# A nanobody against a Treponema RelE/StbE toxin

The target is a RelE/StbE family addiction module toxin from Treponema, and the binder is a nanobody of 122 residues. Every structure and outcome described here comes from computation, not measurement.

Target sequence: MAYKVRIADTAKANLDEIIRYIAEKLSNSKAAVSLLADFEKCKNNLKDLPYMYPLCNDTRLQKKGYRRFLFYKNYVALYSINDKGKIVNILHIFYAECDYAKSV

Starting nanobody: DVQLVESGGGLVQPGGSLRLSCAASGFTDDIYMMGWFRQAPGKEREFIGAIYYGISYIFYAVSVKGRFTISRDNSKNTLYLQMNSLRPEDTAVYYCAASRRSSSGPEDYQYWGQGTLVTVSS

Modelled complex:
């Protein structure tokens, strides 16, 4: 029933850069913690509802079945579903206004 | 059941160091943060710092940044608080806590240890 949600090393690196920028460079740990809370809320939905978020807009990523969710204003998390293994893999995290399809 | 047991508190002189330990057991995959709070007499519980398990990032309160270090031993499921350059205002009961949310607010933490007293005095 429940899927195991994993964060790929690439997405961990993306998230670390975002958190470090907000918490350290902008000196705003409260915002960084709030961003993580929203990320975890969206991520937790995937345990039971892995297909609830839309497919990526880019045709190439869409054909691969890649999906995305938005969190904390303008961030996008890109993920894939391994239905046989009951695993969701969060692959990348980007600022939403970026053309992330070129980087994937 | 999630259980947290602190140890390592005691009396220390100003400028001294002390290391606290928190032995943790019974964690589920919905525990996102684990960290330290303290409560001085007559004051509210104050966030010290916590680790976010998703990427192992550690947050610190401004009041302790540079003096306190959080670390963990994954093989023993133990969280540590290394306190250096201790000051009298660090005197408090120190609590280990864990949360199903990303937060620095004590009201968002569901699991607490019993506390260990740290006294910084001449």
């Amino acid at each position: 029933m429940a899927y195991k949600v994993r964060i790929a090393d690439t997405a961990k690196a993306n998230l670390d850069e975002i958190i470090r920028y907000i918490a350290e460079k902008l000196s705003n740990s409260k915002a960084a913690v709030s961003l993580l809370a929203d990320f975890e809320k969206c991520k937790n939905n995937l345990k039971d509802l892995p297909y609830m978020y839309p497919l990526c807009n880019d045709t190439r990523l869409q054909k691969k079945g890649y999906r995305r969710f938005l969190f904390y204003k303008n961030y996008v998390a890109l993920y894939s579903i391994n239905d046989k293994g009951k695993i969701v893999n969060i692959l990348h995290i980007f600022y939403a206004e970026c053309d992330y399809a070129k980087s994937v | 059941d999630v259980q947290l047991v602190e140890s390592g508190g005691g009396l220390v002189q100003p400028g001294g160091s002390l290391r606290l330990s928190c032995a943790a057991s019974g964690f589920t995959d919905d525990i996102y943060m684990m960290g330290w709070f303290r409560q001085a007499p007559g004051k509210e519980r104050e966030f010290i710092g916590a680790i976010y398990y998703g990427i192992s990032y550690i947050f610190y309160a401004v009041s302790v940044k540079g003096r306190f270090t959080i670390s963990r031993d994954n093989s023993k499921n133990t969280l540590y608080l290394q306190m250096n350059s201790l000051r009298p205002e660090d005197t408090a009961v120190y609590y280990c806590a864990a949360s199903r949310r990303s937060s620095s607010g004590p009201e968002d933490y569901q699991y607490w240890g019993q506390g260990t007293l740290v006294t910084v005095s001449s």

Numbering runs sequentially along each chain, without an antibody scheme. The nanobody sits against a helical face of the toxin. Its CDR2 supplies Y52, I55, Y57 and F59, which cover the target's hydrophobic L15, I19, A32, V33 and L36 and reach the charged residues around them. Y32 in CDR1 and S102 in CDR3 complete the interface. Each variant is compared with the parent sequence, meaning the best design so far.

## The hydrophobic patch under CDR2 and CDR3

Problem: Binder I55 rests against target K12, L15 and D16. What does I55→N do?

Solution: It is expected to hurt badly, and the nanobody can no longer be placed reliably. Asparagine is similar in size but polar, so it probably makes a poor partner for target L15.

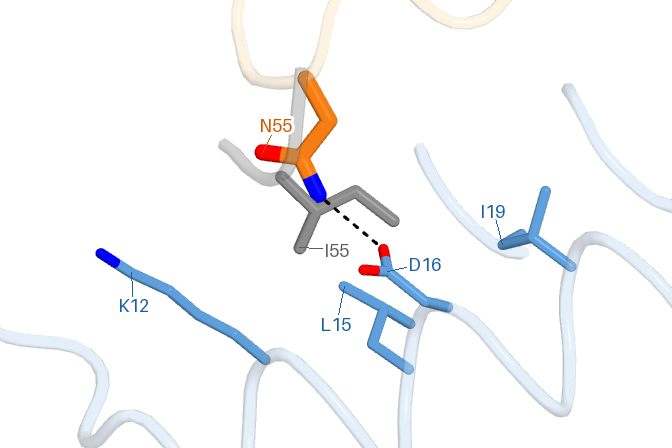
I55→N beside target K12, L15, D16 and I19, with the old side chain gray, the new one orange and target residues blue. Throughout, dashed lines are the polar contacts of just the one model drawn; a bond that most other predictions lack is treated as absent in the text.

Problem: Binder F59 covers target I19, A32, V33 and L36. How does F59→E fare?

Solution: The variant comes out far behind in the prediction, with no dependable pose. Burying a charge among nonpolar side chains is the likely cost.

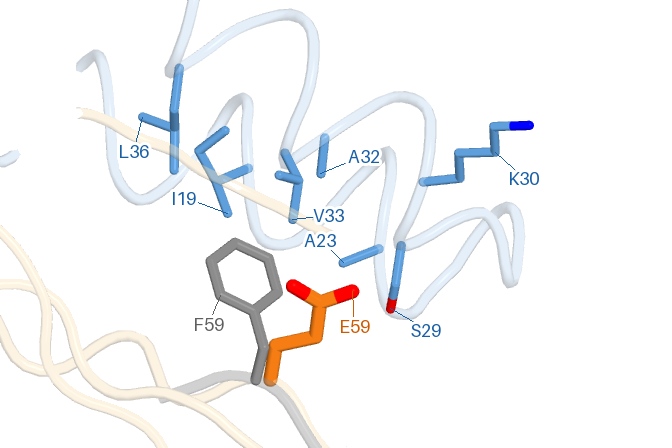
F59→E, laid onto the parent's pose, near target I19, A32, V33 and L36.

Problem: Binder S102 lies against target L36 and A37. What follows from S102→Y?

Solution: The modelled interface deteriorates sharply, and its arrangement becomes uncertain. There may be too little room here for a ring.

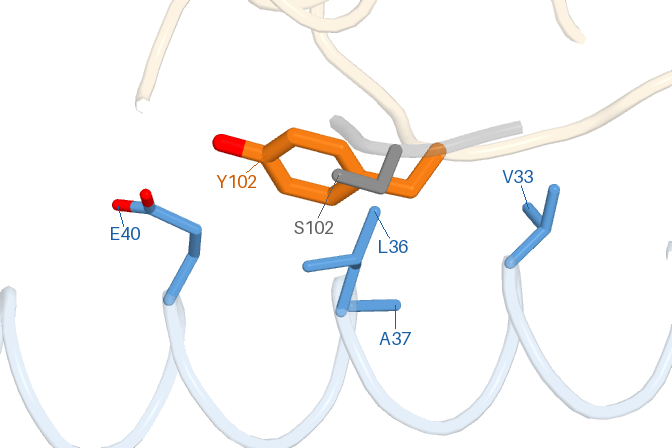
S102→Y with target V33, L36, A37 and E40.

Problem: F59→Y adds a hydroxyl to the ring facing target I19, A32, V33 and L36. What is its effect?

Solution: A large loss is predicted, again without a trustworthy pose. The hydroxyl may crowd the patch or be buried without a hydrogen-bond partner.

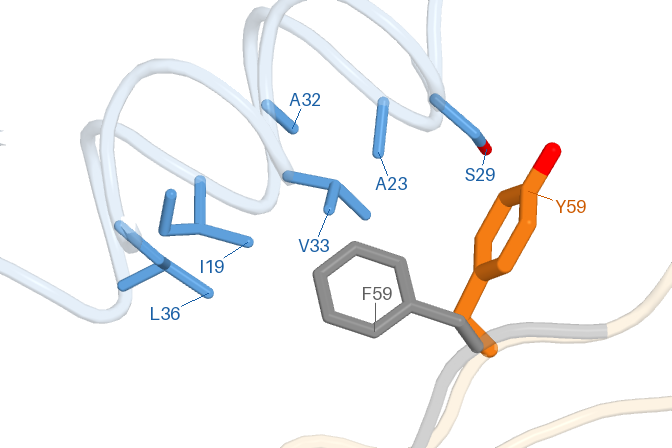
F59→Y, overlaid on the parent's pose, near target I19, A32, V33 and L36.

Problem: I55→W/F59→I puts a larger side chain by target K12, L15 and D16 and a smaller one over target I19, A32, V33 and L36. Where does this pair rank?

Solution: It falls far behind in the prediction. No convincing complex emerges to explain why, and neither mutation can be blamed alone.

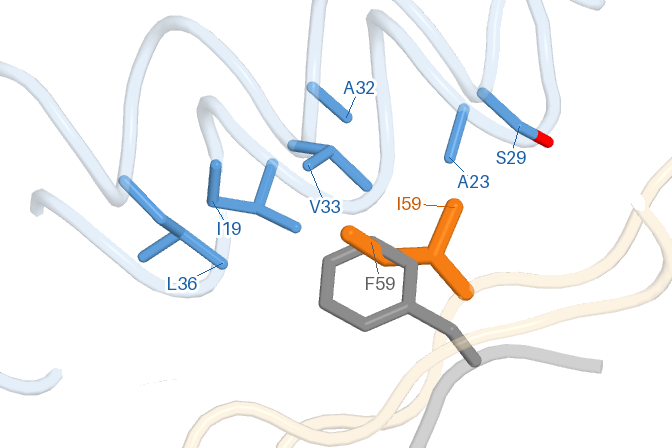
F59→I with target I19, A32, V33 and L36.

## The charged rim and its neighbours

Problem: Binder Y32 touches target E40 and N44, hydrogen-bonding to the latter. What happens with Y32→L?

Solution: The modelled interface improves greatly, and this variant becomes the parent sequence. L32 keeps the contact with target E40 but gives up N44. Elsewhere, binder F59 reaches target A23, and binder S102 hydrogen-bonds to the backbone of target V33. The smaller residue may let the other loops settle better, which would outweigh the lost bond.

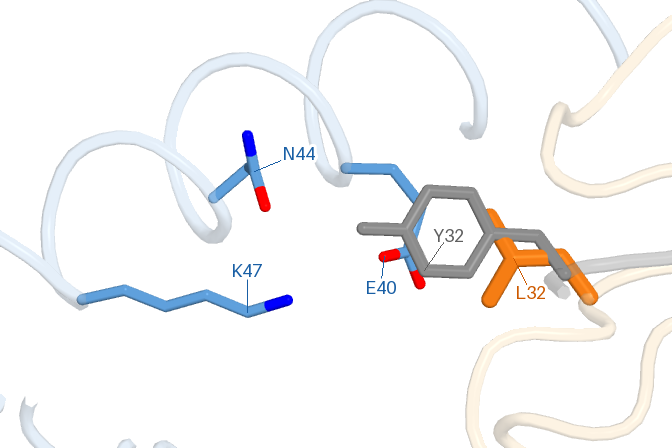
Y32→L with target E40, N44 and K47.

Problem: Binder I55 meets target K12, L15 and D16, while binder Y57 now lies along target I19, R20 and A23 and hydrogen-bonds to E24. What about I55→Y/Y57→R?

Solution: Together they are expected to hurt severely. Y55 keeps the same neighbours and adds a hydrogen bond to target D16. R57 forms salt bridges with target D16 and E24 and still touches R20, but leaves I19 and A23. Exposed polar bonds compete with water and may not repay the lost nonpolar contact, though the two mutations' effects cannot be separated.

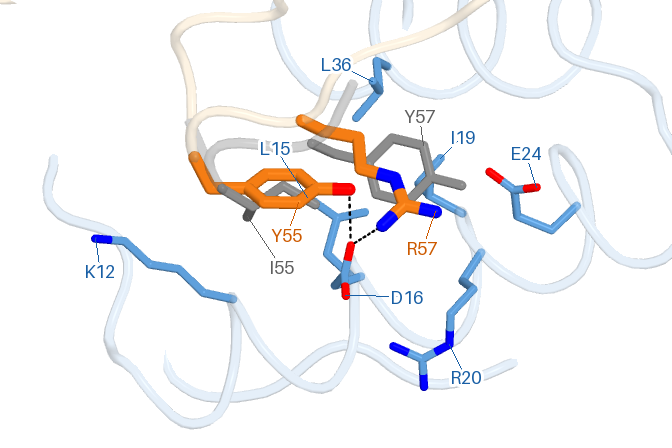
I55→Y/Y57→R with target K12, L15, D16, I19, R20 and E24.

Problem: Binder S102 touches target L36 and A37 and bonds to the backbone of V33. How does S102→V compare?

Solution: Valine comes out ahead in the prediction and is carried forward. It contacts target V33, L36, A37 and E40, while binder F59 slips away from target A23. A compact nonpolar group seems to suit this helix surface better than the hydroxyl.

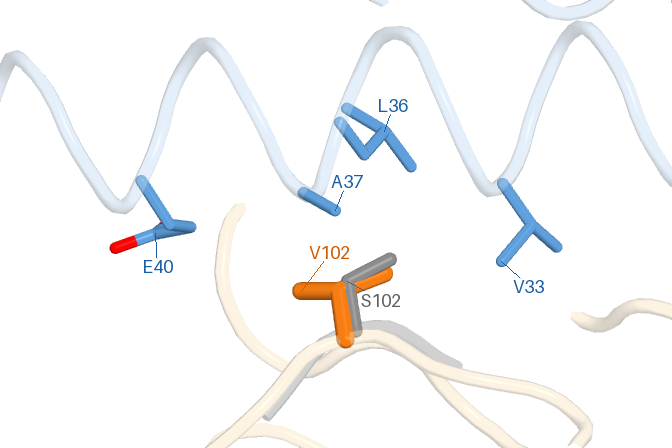
S102→V with target V33, L36, A37 and E40.

Problem: I55→V removes one carbon from the side chain against target K12, L15 and D16. Does it matter?

Solution: The prediction is essentially unchanged, and the parent sequence keeps I55. Valine reaches the same residues, suggesting that a branched nonpolar group matters more than its exact length.

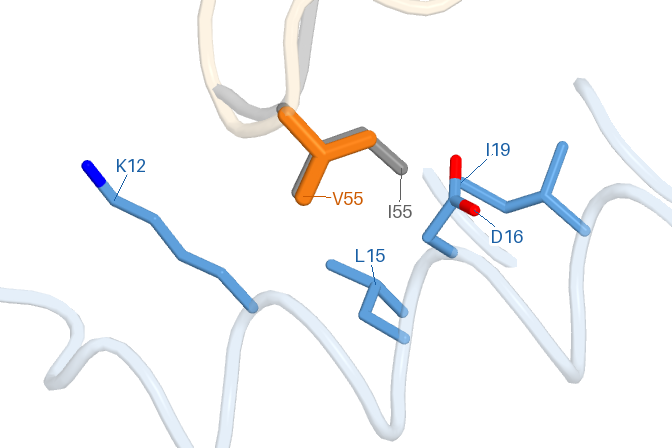
I55→V with target K12, L15, D16 and I19.

Problem: Binder L32 and Y52 both touch target E40, and Y52 also hydrogen-bonds to it and leans on target L36. What comes of L32→I/Y52→R?

Solution: The modelled interface deteriorates greatly, leaving no reliable pose. Although arginine complements an acid, it may be a poor substitute for a ring over target L36. The altered branching at binder position 32 could also contribute.

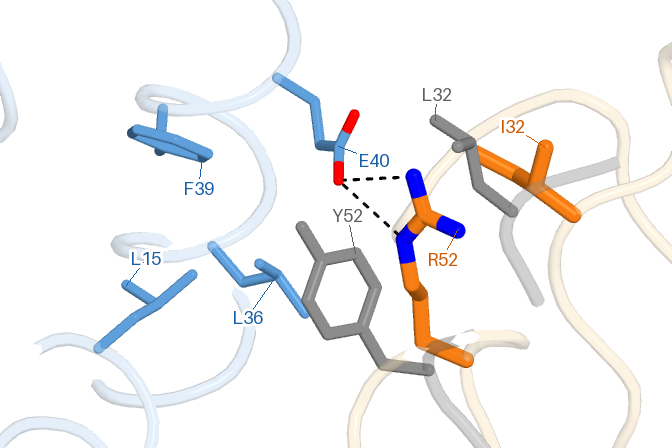
L32→I/Y52→R with target L15, L36, F39 and E40.

## The helix faces around target V33 and I19

Problem: Binder F59 sits on target I19, A32, V33 and L36, and binder S103 only grazes V33. How does F59→L/S103→G turn out?

Solution: The pair comes out behind in the prediction. L59 merely brushes that patch and target A23, and G103 stays marginal, although the backbone of binder Y60 gains a hydrogen bond to target S29. Looser packing is a plausible cause, but glycine's flexibility may play a part.

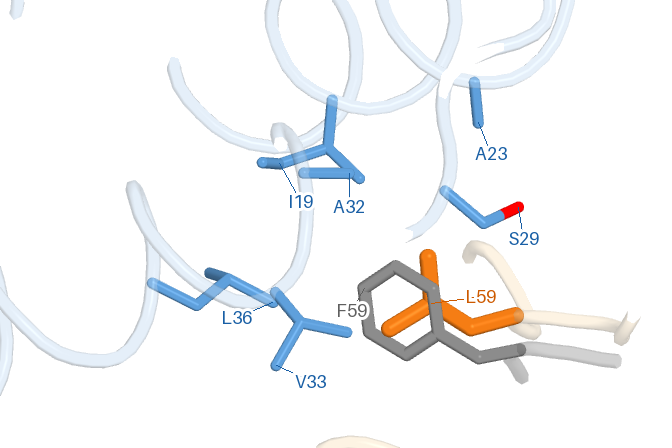
F59→L with target I19, A23, S29, A32, V33 and L36.

Problem: Binder V102 contacts target V33, L36, A37 and E40. What does V102→L bring?

Solution: This mutation is expected to hurt. Leucine retains the other contacts but loses target V33, perhaps because it branches farther from the backbone.

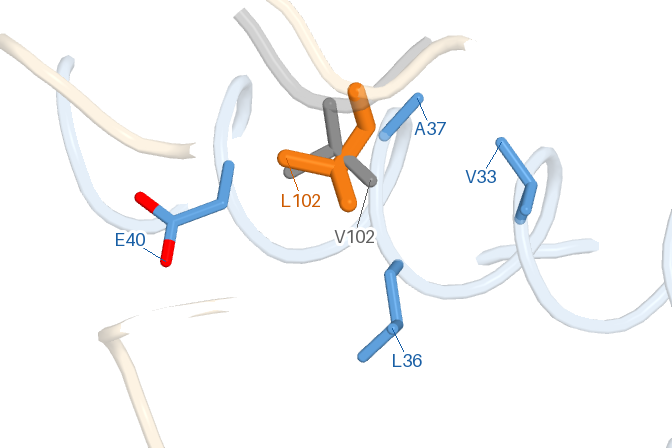
V102→L with target V33, L36, A37 and E40.

Problem: Against the same target residues, how does V102→Y do?

Solution: It trails far behind in the prediction, with no settled placement. Tyrosine has now fared poorly here in two different parents, which supports the idea of limited space.

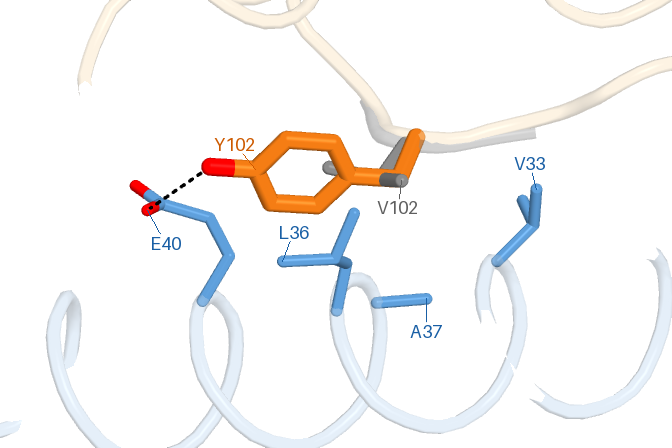
V102→Y with target V33, L36, A37 and E40.

Problem: In the current parent sequence, Y57 rests on target I19 and R20 and hydrogen-bonds to E24. What changes with Y57→W?

Solution: The two are about level in the prediction, so Y57 stays. Tryptophan spreads over target D16, I19, R20 and E24 without the hydrogen bond, and binder F59 loses touch with target I19. Gains and losses may cancel.

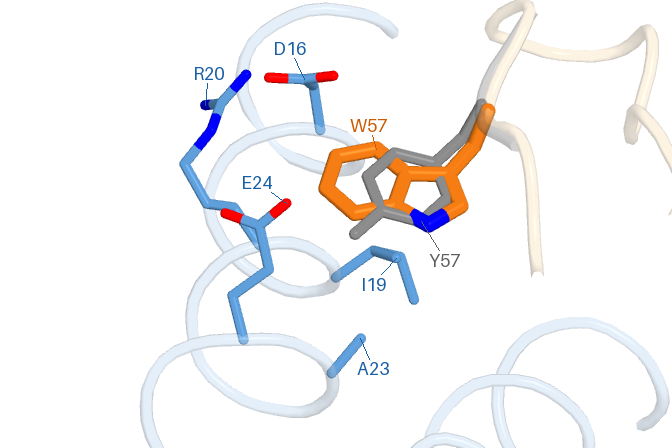
Y57→W with target D16, I19, R20, A23 and E24.

Problem: Binder Y53 has no consistent contact with the toxin, and binder S104 just skims target V33. What is the result of Y53→L/S104→L?

Solution: The modelled interface improves, and both mutations join the parent sequence. L104 now presses against target V33, while L53 still finds no regular partner. Added hydrophobic cover is a likely explanation, but an indirect effect of L53 cannot be excluded.

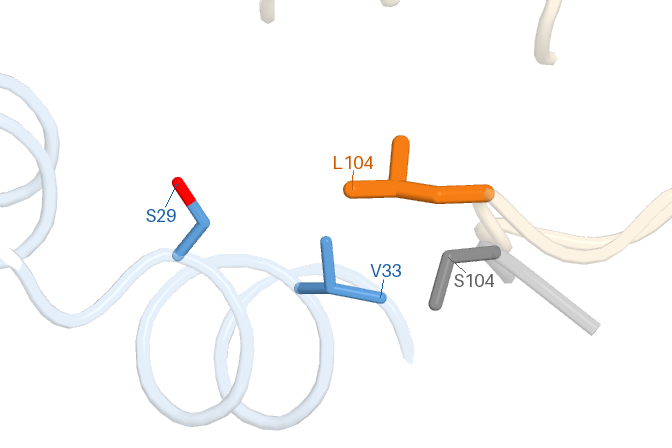
S104→L with target S29 and V33.

Problem: Binder L32 touches target E40, and binder V102 meets target V33, L36, A37 and E40. Where does L32→R/V102→F land?

Solution: It comes out far behind in the prediction. R32 hardly reaches target E40, and F102 loses target V33, although binder F59 picks up target A23. This fits the poor showing of larger residues at binder position 102, but arginine may share the responsibility.

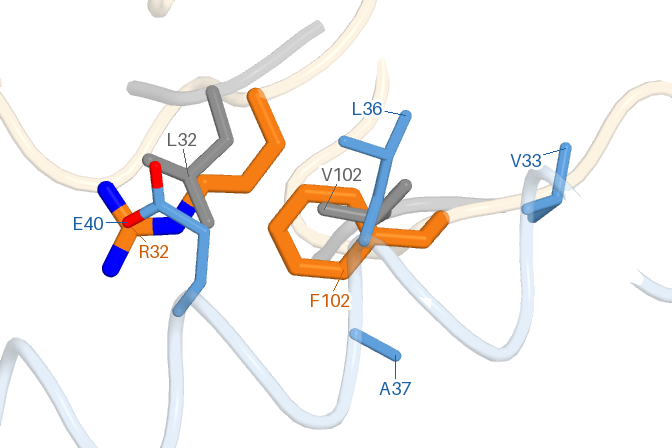
L32→R/V102→F with target V33, L36, A37 and E40.

## The whole interface

The best design in the series carries Y32→L/Y53→L/S102→V/S104→L. It ranks far ahead of the start in the prediction, and its interface is modelled with confidence.

Final nanobody: DVQLVESGGGLVQPGGSLRLSCAASGFTDDILMMGWFRQAPGKEREFIGAIYLGISYIFYAVSVKGRFTISRDNSKNTLYLQMNSLRPEDTAVYYCAASRRVSLGPEDYQYWGQGTLVTVSS

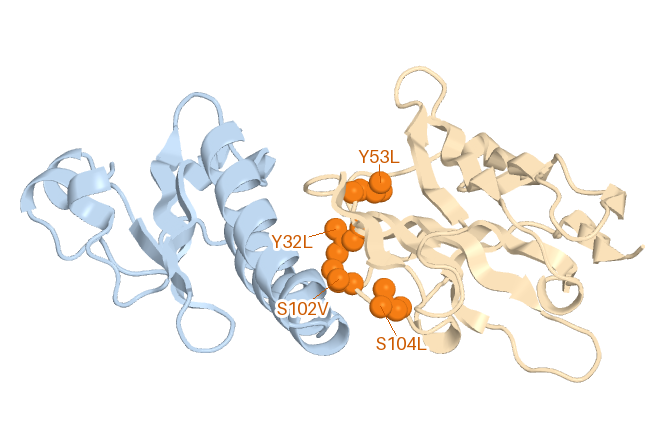
The final complex, with the target pale blue, the binder pale orange and the side chains that differ from the start as orange spheres.

The predictions favor closely fitted nonpolar side chains over the toxin's helices. In the binder's CDR2, that means phenylalanine at 59, over target A32, V33 and L36, and isoleucine or valine at 55, by target L15. Binder Y52 and Y57 combine packing with hydrogen bonds to target E40 and E24 respectively, and tryptophan does about as well at 57. In the other loops, the predictions prefer leucine to tyrosine at 32 and favor valine at 102. Leucine at 104, against target V33, is favored in company with leucine at 53.

They disfavor polar replacements at binder positions 55 and 59, even one added hydroxyl at 59, and side chains larger than valine at 102. Every variant that introduces arginine near the target's acids also falls far behind, though each carries a second mutation. On this surface, the predictions favor preserving a snug hydrophobic fit over adding charge pairs.